Fitting a nanobody to a bacterial toxin

This site on a bacterial toxin poses a problem of mixed chemistry. Oily leucine, valine and tryptophan side chains lie among charged groups and exposed backbone, so a binder has to cover a greasy surface without leaving polar atoms short of partners. All structures and binding outcomes here are computed rather than measured.

The target sequence is: MSPPAYRLTKAAEDDLARLYEWGIDHFGAEAADIYYDRMITRLESIAEEPMLWQSVDHIRPGYRRSVLKAHSIYYQIAAEHVLIVRILSRENPATSLPDAD

The starting nanobody is: AVQLQASGGGFVQPGGSLRLSCAASGFTGRILNTGWFRQAPGKEREFVSAIFNEDGKTYYADSVKGRFTISRDNSKNTVYLQMNSLRAEDTATYYCAAIEEIVYDDGGYDDEMYWGQGTQVTVSS

Modelled complex:
Amino acid sequence: MSPPAYRLTKAAEDDLARLYEWGIDHFGAEAADIYYDRMITRLESIAEEPMLWQSVDHIRPGYRRSVLKAHSIYYQIAAEHVLIVRILSRENPATSLPDAD
Amino acid sequence: AVQLQASGGGFVQPGGSLRLSCAASGFTGRILNTGWFRQAPGKEREFVSAIFNEDGKTYYADSVKGRFTISRDNSKNTVYLQMNSLRAEDTATYYCAAIEEIVYDDGGYDDEMYWGQGTQVTVSS
């Protein structure tokens, strides 16, 4: 059985790289690797059960959010995959989100 | 740790009804959302319905809209799935799952997903 698919926007890829680099700089490679692995595991969980995580239509219509520690993972459900749009620190306002398609 | 107990499955003829229950215990944070999923033999698990505790909004898969109703009894920490007009294709193991919000002393928090054991629903003449 194939796992459900997710894809990252270019911005989300950059977000993921930035959180990893920052983690290395401030907490060291081992801690950054652990958090990165947790993030990937969370993205897989979102793709498997995309309808259970919080709807955040009040922030931006068509978006959902899953929170892992210091980050909010914003995503949309597309016809053939889950689209991870941004991975933002919890202190960043949702104004960085693009409009839902 | 959160424990979810799903119950209420059984054998029923097409057109019949069943009510499933998902009772939550052992949580230390808030239960944000509870949902029902199902898996038939040889098929992938699929979303059935969810209820969001904060605003009471409900969601349904297209295949069950108009036939299934999800509800919550806050006094019992229990979520129900009323299944009416059952069809053979509703035959599956039904699982409940919930999201718990865990808040840490430093102001951080997590959303964590927990799963219950399945309860079998069989719709057959």
């Amino acid at each position: 059985m194939s796992p459900p698919a997710y894809r990252l926007t270019k911005a989300a890829e950059d977000d993921l790289a930035r959180l990893y680099e920052w983690g290395i700089d401030h907490f060291g490679a081992e801690a950054a690797d652990i958090y990165y692995d947790r993030m990937i595991t969370r993205l897989e969980s979102i793709a498997e059960e995309p309808m259970l995580w919080q709807s955040v239509d009040h922030i931006r219509p068509g978006y959902r959010r899953s929170v892992l520690k210091a980050h909010s993972i914003y995503y949309q459900i597309a016809a053939e995959h889950v689209l991870i749009v941004r991975i933002l620190s919890r202190e960043n306002p949702a104004t960085s989100l693009p409009d839902a398609d | 740790a959160v424990q979810l107990q799903a119950s209420g499955g059984g054998f029923v003829q097409p057109g019949g009804s069943l009510r499933l229950s998902c009772a939550a215990s052992g949580f230390t944070g808030r239960i944000l959302n509870t949902g029902w999923f199902r898996q038939a033999p040889g098929k992938e698990r699929e979303f059935v319905s969810a209820i969001f505790n904060e605003d009471g909004k409900t969601y349904y898969a297209d295949s069950v809209k108009g036939r299934f109703t999800i509800s919550r009894d806050n006094s019992k920490n229990t979520v129900y799935l009323q299944m009416n007009s059952l069809r053979a294709e509703d035959t599956a193991t039904y699982y409940c799952a919930a999201i718990e919000e865990i808040v840490y002393d430093d102001g951080g928090y997590d959303d964590e997903m927990y799963w219950g054991q399945g309860t079998q629903v069989t719709v057959s003449s």

Numbering runs sequentially along each chain, with no antibody scheme. Mutations always belong to the binder, and each variant is built on and compared with the reference, the best design so far.

Binder D111, in the CDR3 loop, rests against target W53 and V67, hydrogen-bonding to V67's backbone and, through its own backbone, to target R42. Which way does D111→T shift affinity? Sharply downward, by prediction. No reliable binding arrangement emerges, perhaps because branched threonine cannot reproduce aspartate's fit against the target strand.

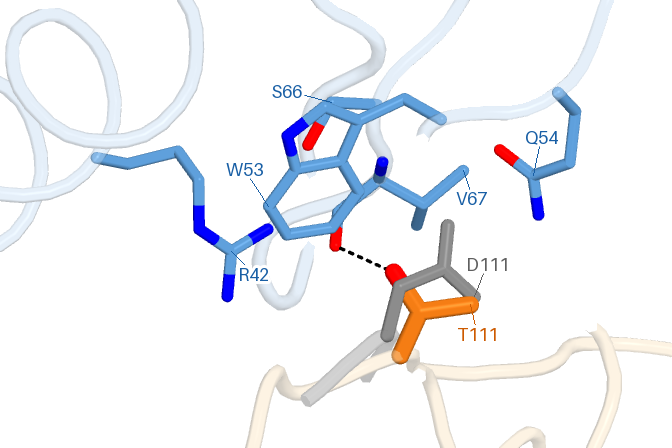
D111→T beside target R42, W53 and V67, with the old side chain gray, the new one orange and the target blue. Throughout, dashed lines are the polar contacts of just the one model drawn; the text counts only contacts that most of the models share.

In CDR2, F52 lies against target W53, Q54 and S55, while binder Y59 grazes target M51, S55 and R64. Is the variant with F52→T and Y59→Q worse than the reference? No, it is predicted to be equivalent, and the reference stays. T52 has no lasting contact, while Q59 meets target M51 and hydrogen-bonds to R64. That gain may offset losses here and elsewhere.

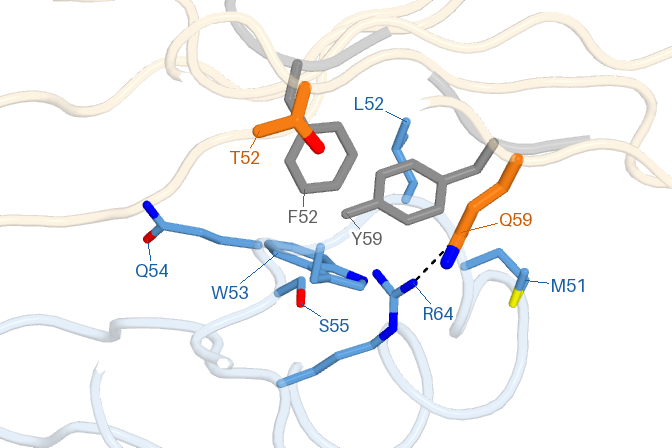
F52→T and Y59→Q beside target M51, W53, Q54, S55 and R64.

F52→N replaces the same ring, and G108→D replaces a CDR3 glycine that brushes target R90. Does the binder attach better than before? Yes, it is expected to, and this becomes the reference. N52 hydrogen-bonds to the backbone of target S55, and D108 forms salt bridges with target K69 and R90, although binder E112 loses its own. Both new groups seem well matched, and neither can be credited alone.

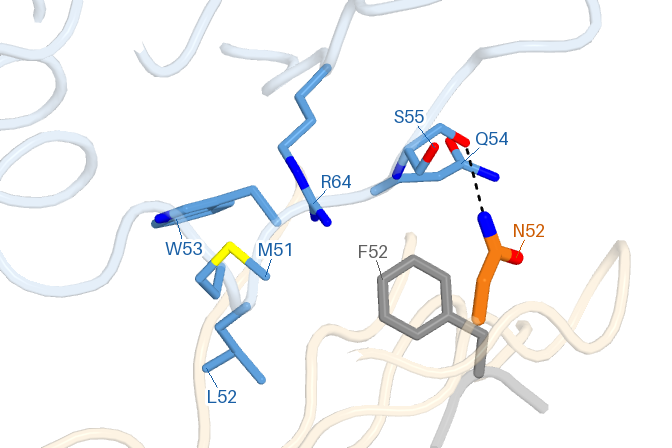
F52→N beside target W53, Q54 and S55.

E54 in CDR2 hydrogen-bonds to target Q54, and Y104 in CDR3 just reaches target K69. Is binding worse or better with E54→I and Y104→L? Better, as modelled, and both are kept. I54 only skims Q54, while L104 settles against K69. Leucine may suit the lysine's hydrocarbon stem, though either mutation could be responsible.

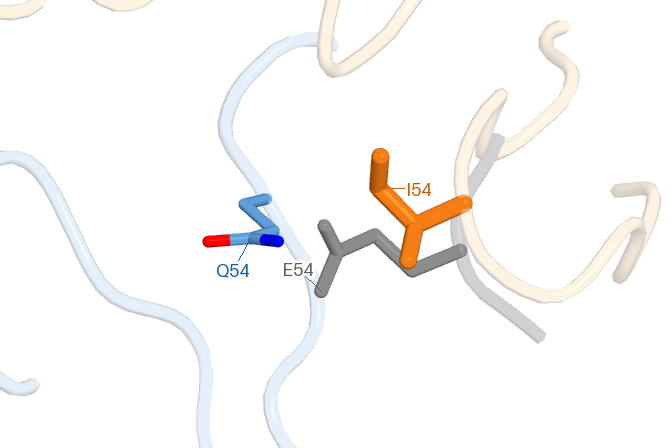
E54→I beside target Q54.

N33 in CDR1 touches target L52 and hydrogen-bonds to its backbone; binder D108 touches target K69 and A70 and pairs with R90. What is the verdict on N33→L with D108→Y? Detrimental to predicted binding, so neither is kept. L33 still touches L52, and Y108 lies against K69, A70 and R90, but this packing probably cannot repay the lost hydrogen bond and salt bridge.

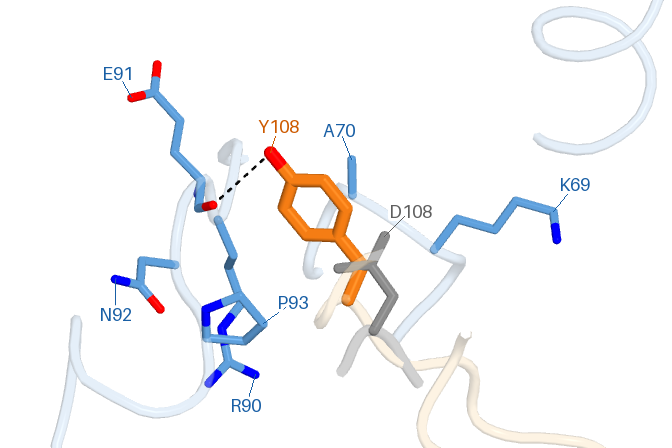
D108→Y beside target K69, A70 and R90.

Binder I54 skims target Q54, while Y109 in CDR3 leans on target R90 and shares a backbone hydrogen bond with K69. Which way do I54→Y and Y109→M move affinity? Neither way; predicted affinity is about unchanged, and the reference stands. Y54 reaches target H58, and M109 preserves the tyrosine's contacts, suggesting that they do not need a ring.

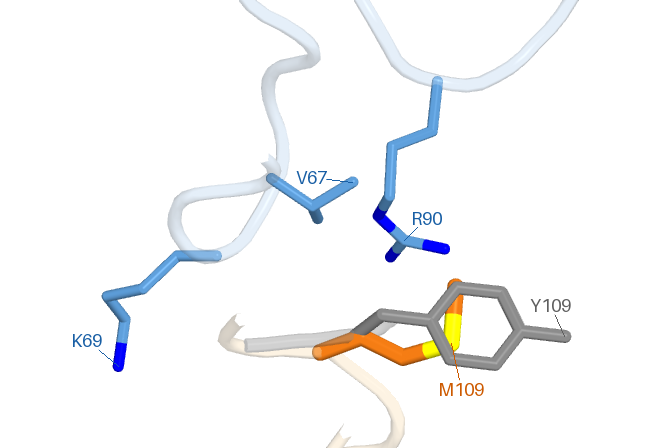
Y109→M beside target V67, K69 and R90.

Binder N33 bonds to the backbone of target L52, a residue also touched by A97 at the base of CDR3. Is the variant with N33→I and A97→T worse than the reference? Yes, it is predicted to be far worse. No dependable complex is found. Isoleucine cannot supply the side-chain hydrogen bond, and the added branching at either position may crowd L52.

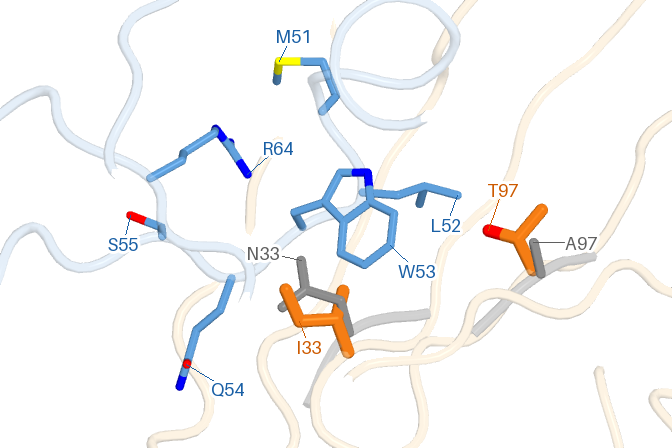
N33→I and A97→T beside target M51, L52 and W53.

E101 in CDR3 has no consistent partner on the target. After E101→R, does the binder attach better? Yes, the prediction improves, and R101 joins the reference. It hydrogen-bonds to target Q54 and lies against V67. Arginine's long stem and bond-donating tip apparently outweigh repulsion from nearby target R65.

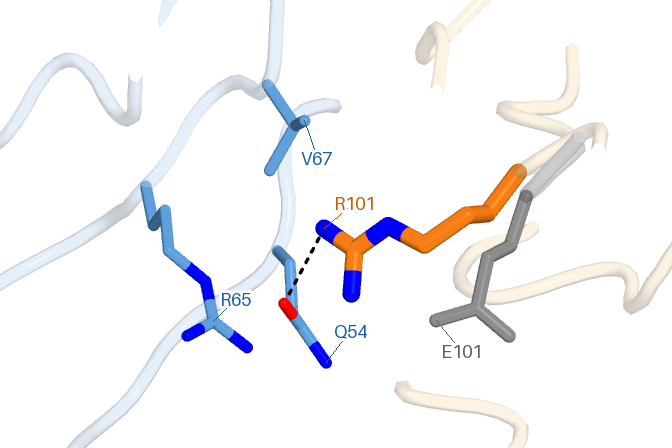
E101→R beside target Q54, R65 and V67.

M113 in CDR3 covers target E49, L52 and W53. Is binding worse or better with M113→L? Worse, as computed, so methionine stays. Leucine retains L52 and W53 but misses E49, and binder N52 and A97 also lose contacts. Its branched shape may unsettle the surrounding fit.

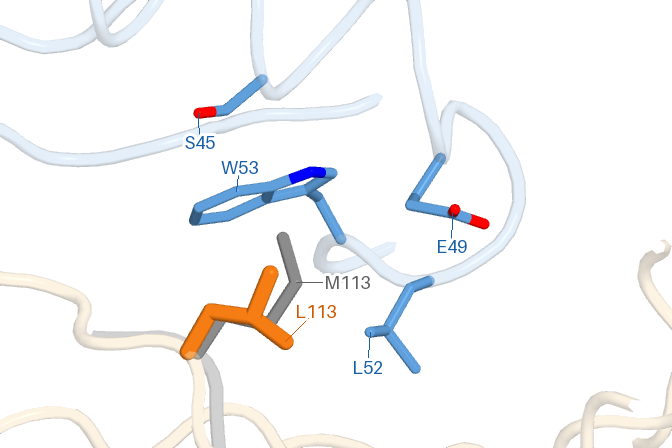
M113→L beside target E49, L52 and W53.

Binder R101 engages target Q54 and V67, and binder D111 holds target R42, W53 and V67. What is the verdict on R101→Y with D111→W? Strongly detrimental, by prediction. The binder cannot be placed with confidence. Tryptophan is plausibly too bulky for the aspartate's place, and losing the arginine may add to the cost.

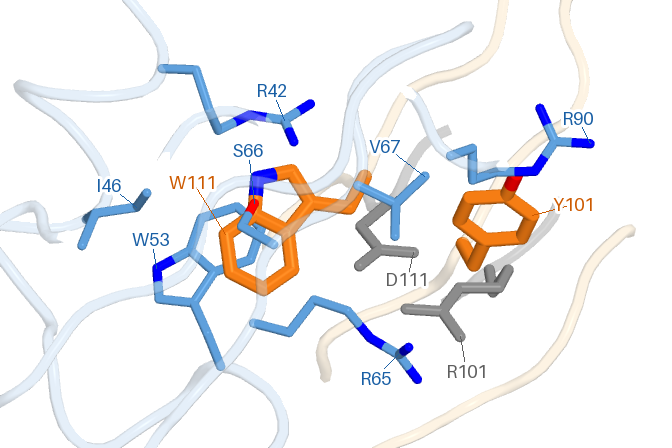
D111→W and R101→Y, laid onto the reference's pose, beside target R42, W53, R65 and V67.

D108→G removes the side chain paired with target R90, while D111→T changes the one against target W53 and V67. In which direction does affinity move? Steeply downward, the prediction says. The complex is again left uncertain. Since D111→T does this alone in the starting design, it probably accounts for much of the loss.

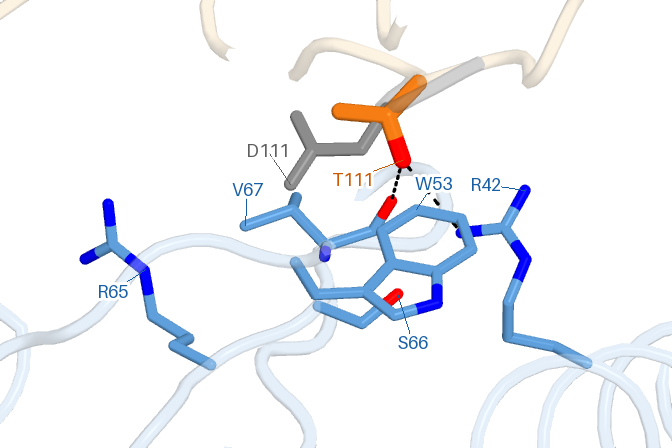
D111→T beside target R42, W53 and V67.

D110 in CDR3 forms a salt bridge with target R38, and binder M113 covers target E49, L52 and W53. Is the variant with D110→I and M113→N worse than the reference? No, it is predicted to be better, and it takes over. I110 rests on target L68, N113 keeps L52 and W53, and binder W115 gains contact with L52. New hydrophobic packing may help, but the mutations are not separated. Losing the E49 contact is evidently tolerable here.

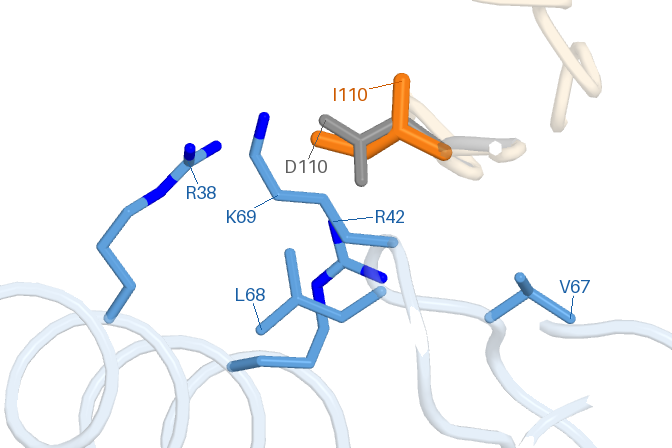
D110→I beside target R38, L68 and K69.

R101→Y replaces the arginine at target Q54 and V67, and D111→E lengthens the acid beside target R42, W53 and V67. Does the binder attach better? No, it is expected to attach far less well. E111 retains the aspartate's contacts, but Y101 merely brushes target D99, and binder N52 and Y59 lose hydrogen bonds. Despite gains at binder N33 and E112, the missing arginine or a shift caused by the longer acid may dominate.

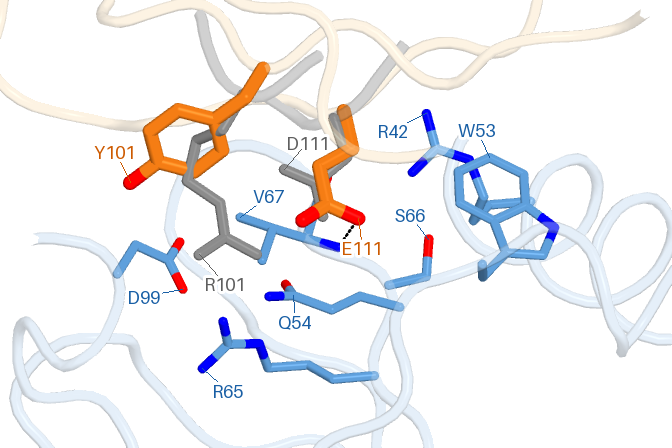
D111→E and R101→Y with target R42, W53, Q54, V67 and D99.

Binder A97 now only grazes target L52, while binder Y109 meets target R90 and the backbone of K69. What is the verdict on A97→T with Y109→W? Detrimental, as modelled. T97 presses against L52, and W109 adds target V67 to the tyrosine's partners. These added contacts do not explain the decline.

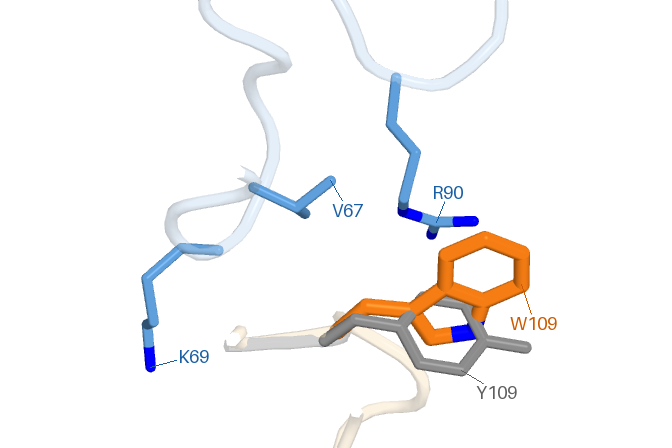
Y109→W beside target V67, K69 and R90.

Binder Y59 now touches target M51 and hydrogen-bonds to S55 and D57; binder D111 still holds target R42, W53 and V67. Which way do Y59→H and D111→Y shift affinity? Downward, with a large predicted drop. No convincing arrangement appears. A ring at 111 may crowd the target strand, and histidine may fall short of Y59's partners.

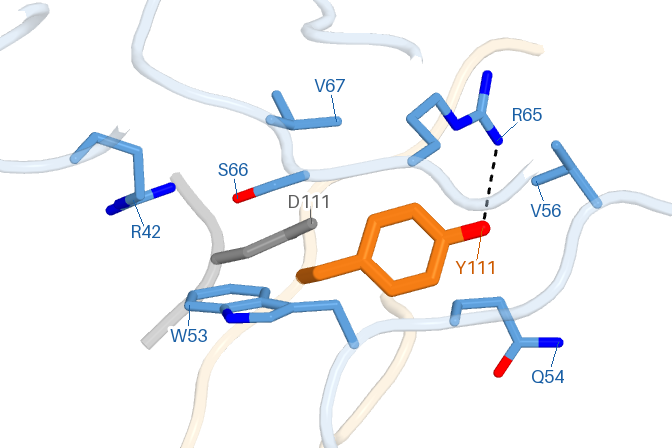
D111→Y beside target R42, W53 and V67.

L32 in CDR1 lies against target Q54, and binder D111 against target W53 and V67. Is the variant with L32→Y and D111→Y worse than the reference? Yes, far worse by prediction. Its placement is unresolved too, which casts suspicion on the shared D111→Y without clearing L32→Y.

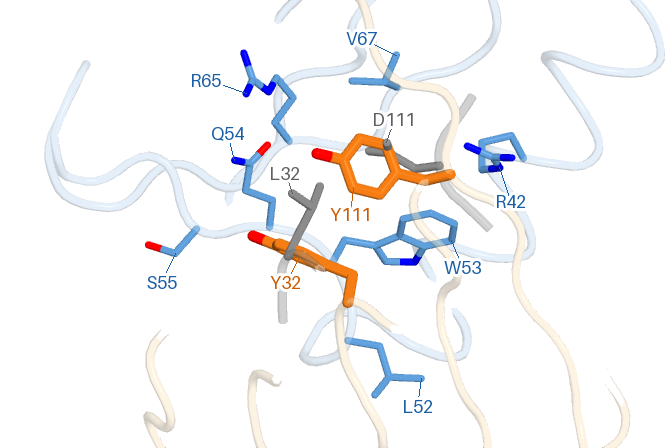
D111→Y and L32→Y beside target R42, W53, Q54 and V67.

Binder Y109 meets target R90 and the backbone of K69, and binder I110 rests on target L68. After Y109→S and I110→D, does the binder attach better? No, predicted binding is about as before, and the reference stays. S109 leaves R90 but keeps the backbone bond, while D110 trades L68 for a hydrogen bond to K69's backbone. That bond may compensate for lost packing.

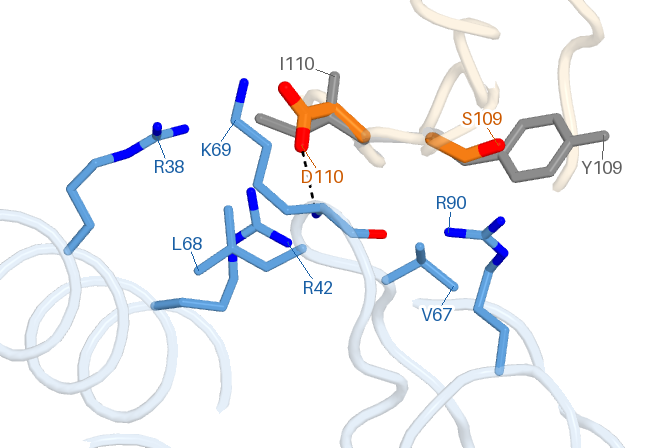
Y109→S and I110→D beside target L68, K69 and R90.

R101→E reverses the charge beside target Q54 and V67, and I110→D replaces the side chain on target L68. Is binding worse or better? Worse, as computed. D110 again bonds to the backbone of target K69, but E101 finds no stable partner. Given the earlier gain from E101→R alone, losing arginine is the likelier cause.

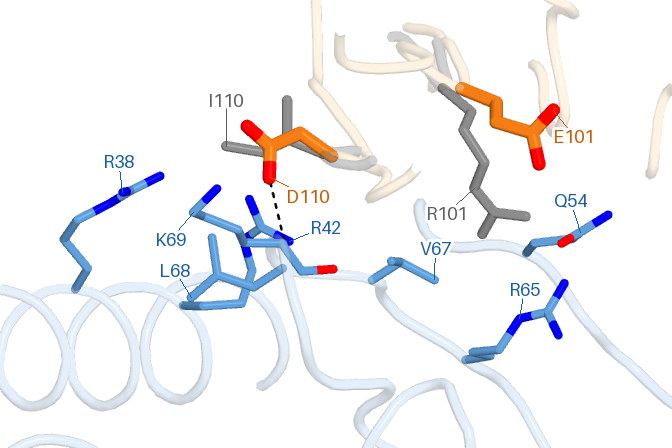
I110→D and R101→E beside target Q54, V67, L68 and K69.

The best design carries F52→N, E54→I, E101→R, Y104→L, G108→D, D110→I and M113→N. Its interface is confidently modelled, and it is predicted to bind far better than the start.

Its sequence is: AVQLQASGGGFVQPGGSLRLSCAASGFTGRILNTGWFRQAPGKEREFVSAINNIDGKTYYADSVKGRFTISRDNSKNTVYLQMNSLRAEDTATYYCAAIERIVLDDGDYIDENYWGQGTQVTVSS

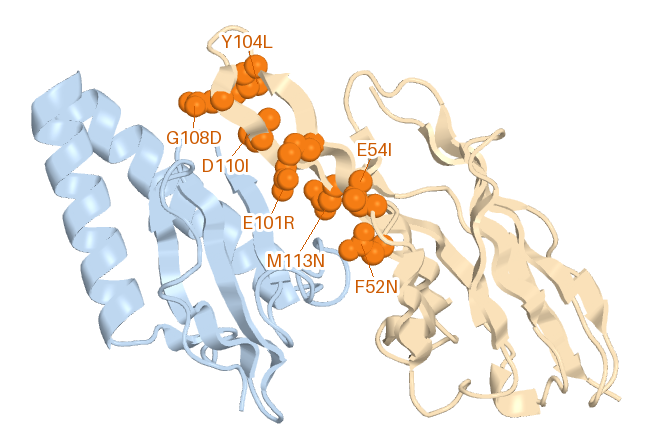
The whole final complex, with the target pale blue, the binder pale orange and side chains that differ from the start as orange spheres.

The predictions favor a CDR3 that pairs its backbone with target V67 and K69, with aspartate at binder position 111 and arginine at 101 reaching target Q54 and V67. Binder F37, F47, I99 and W115 supply hydrophobic cover for the patch of target M51, L52 and W53, while binder R45 pairs with target E49, though none of these is varied.

On the weaker evidence of paired mutations, the predictions also favor hydrogen-bonding side chains at binder positions 33, 52 and 59, leucine at 104 against target K69, and an acid at 108 facing target R90. Position 109 appears to accept tyrosine, methionine or serine, 110 either isoleucine or aspartate, and 113 asparagine. They weigh against replacing D111, against leucine at 113 and, less certainly, against oily residues at 33 or threonine at 97. Extra bulk and extra contact are no guarantee of better predicted binding at this site.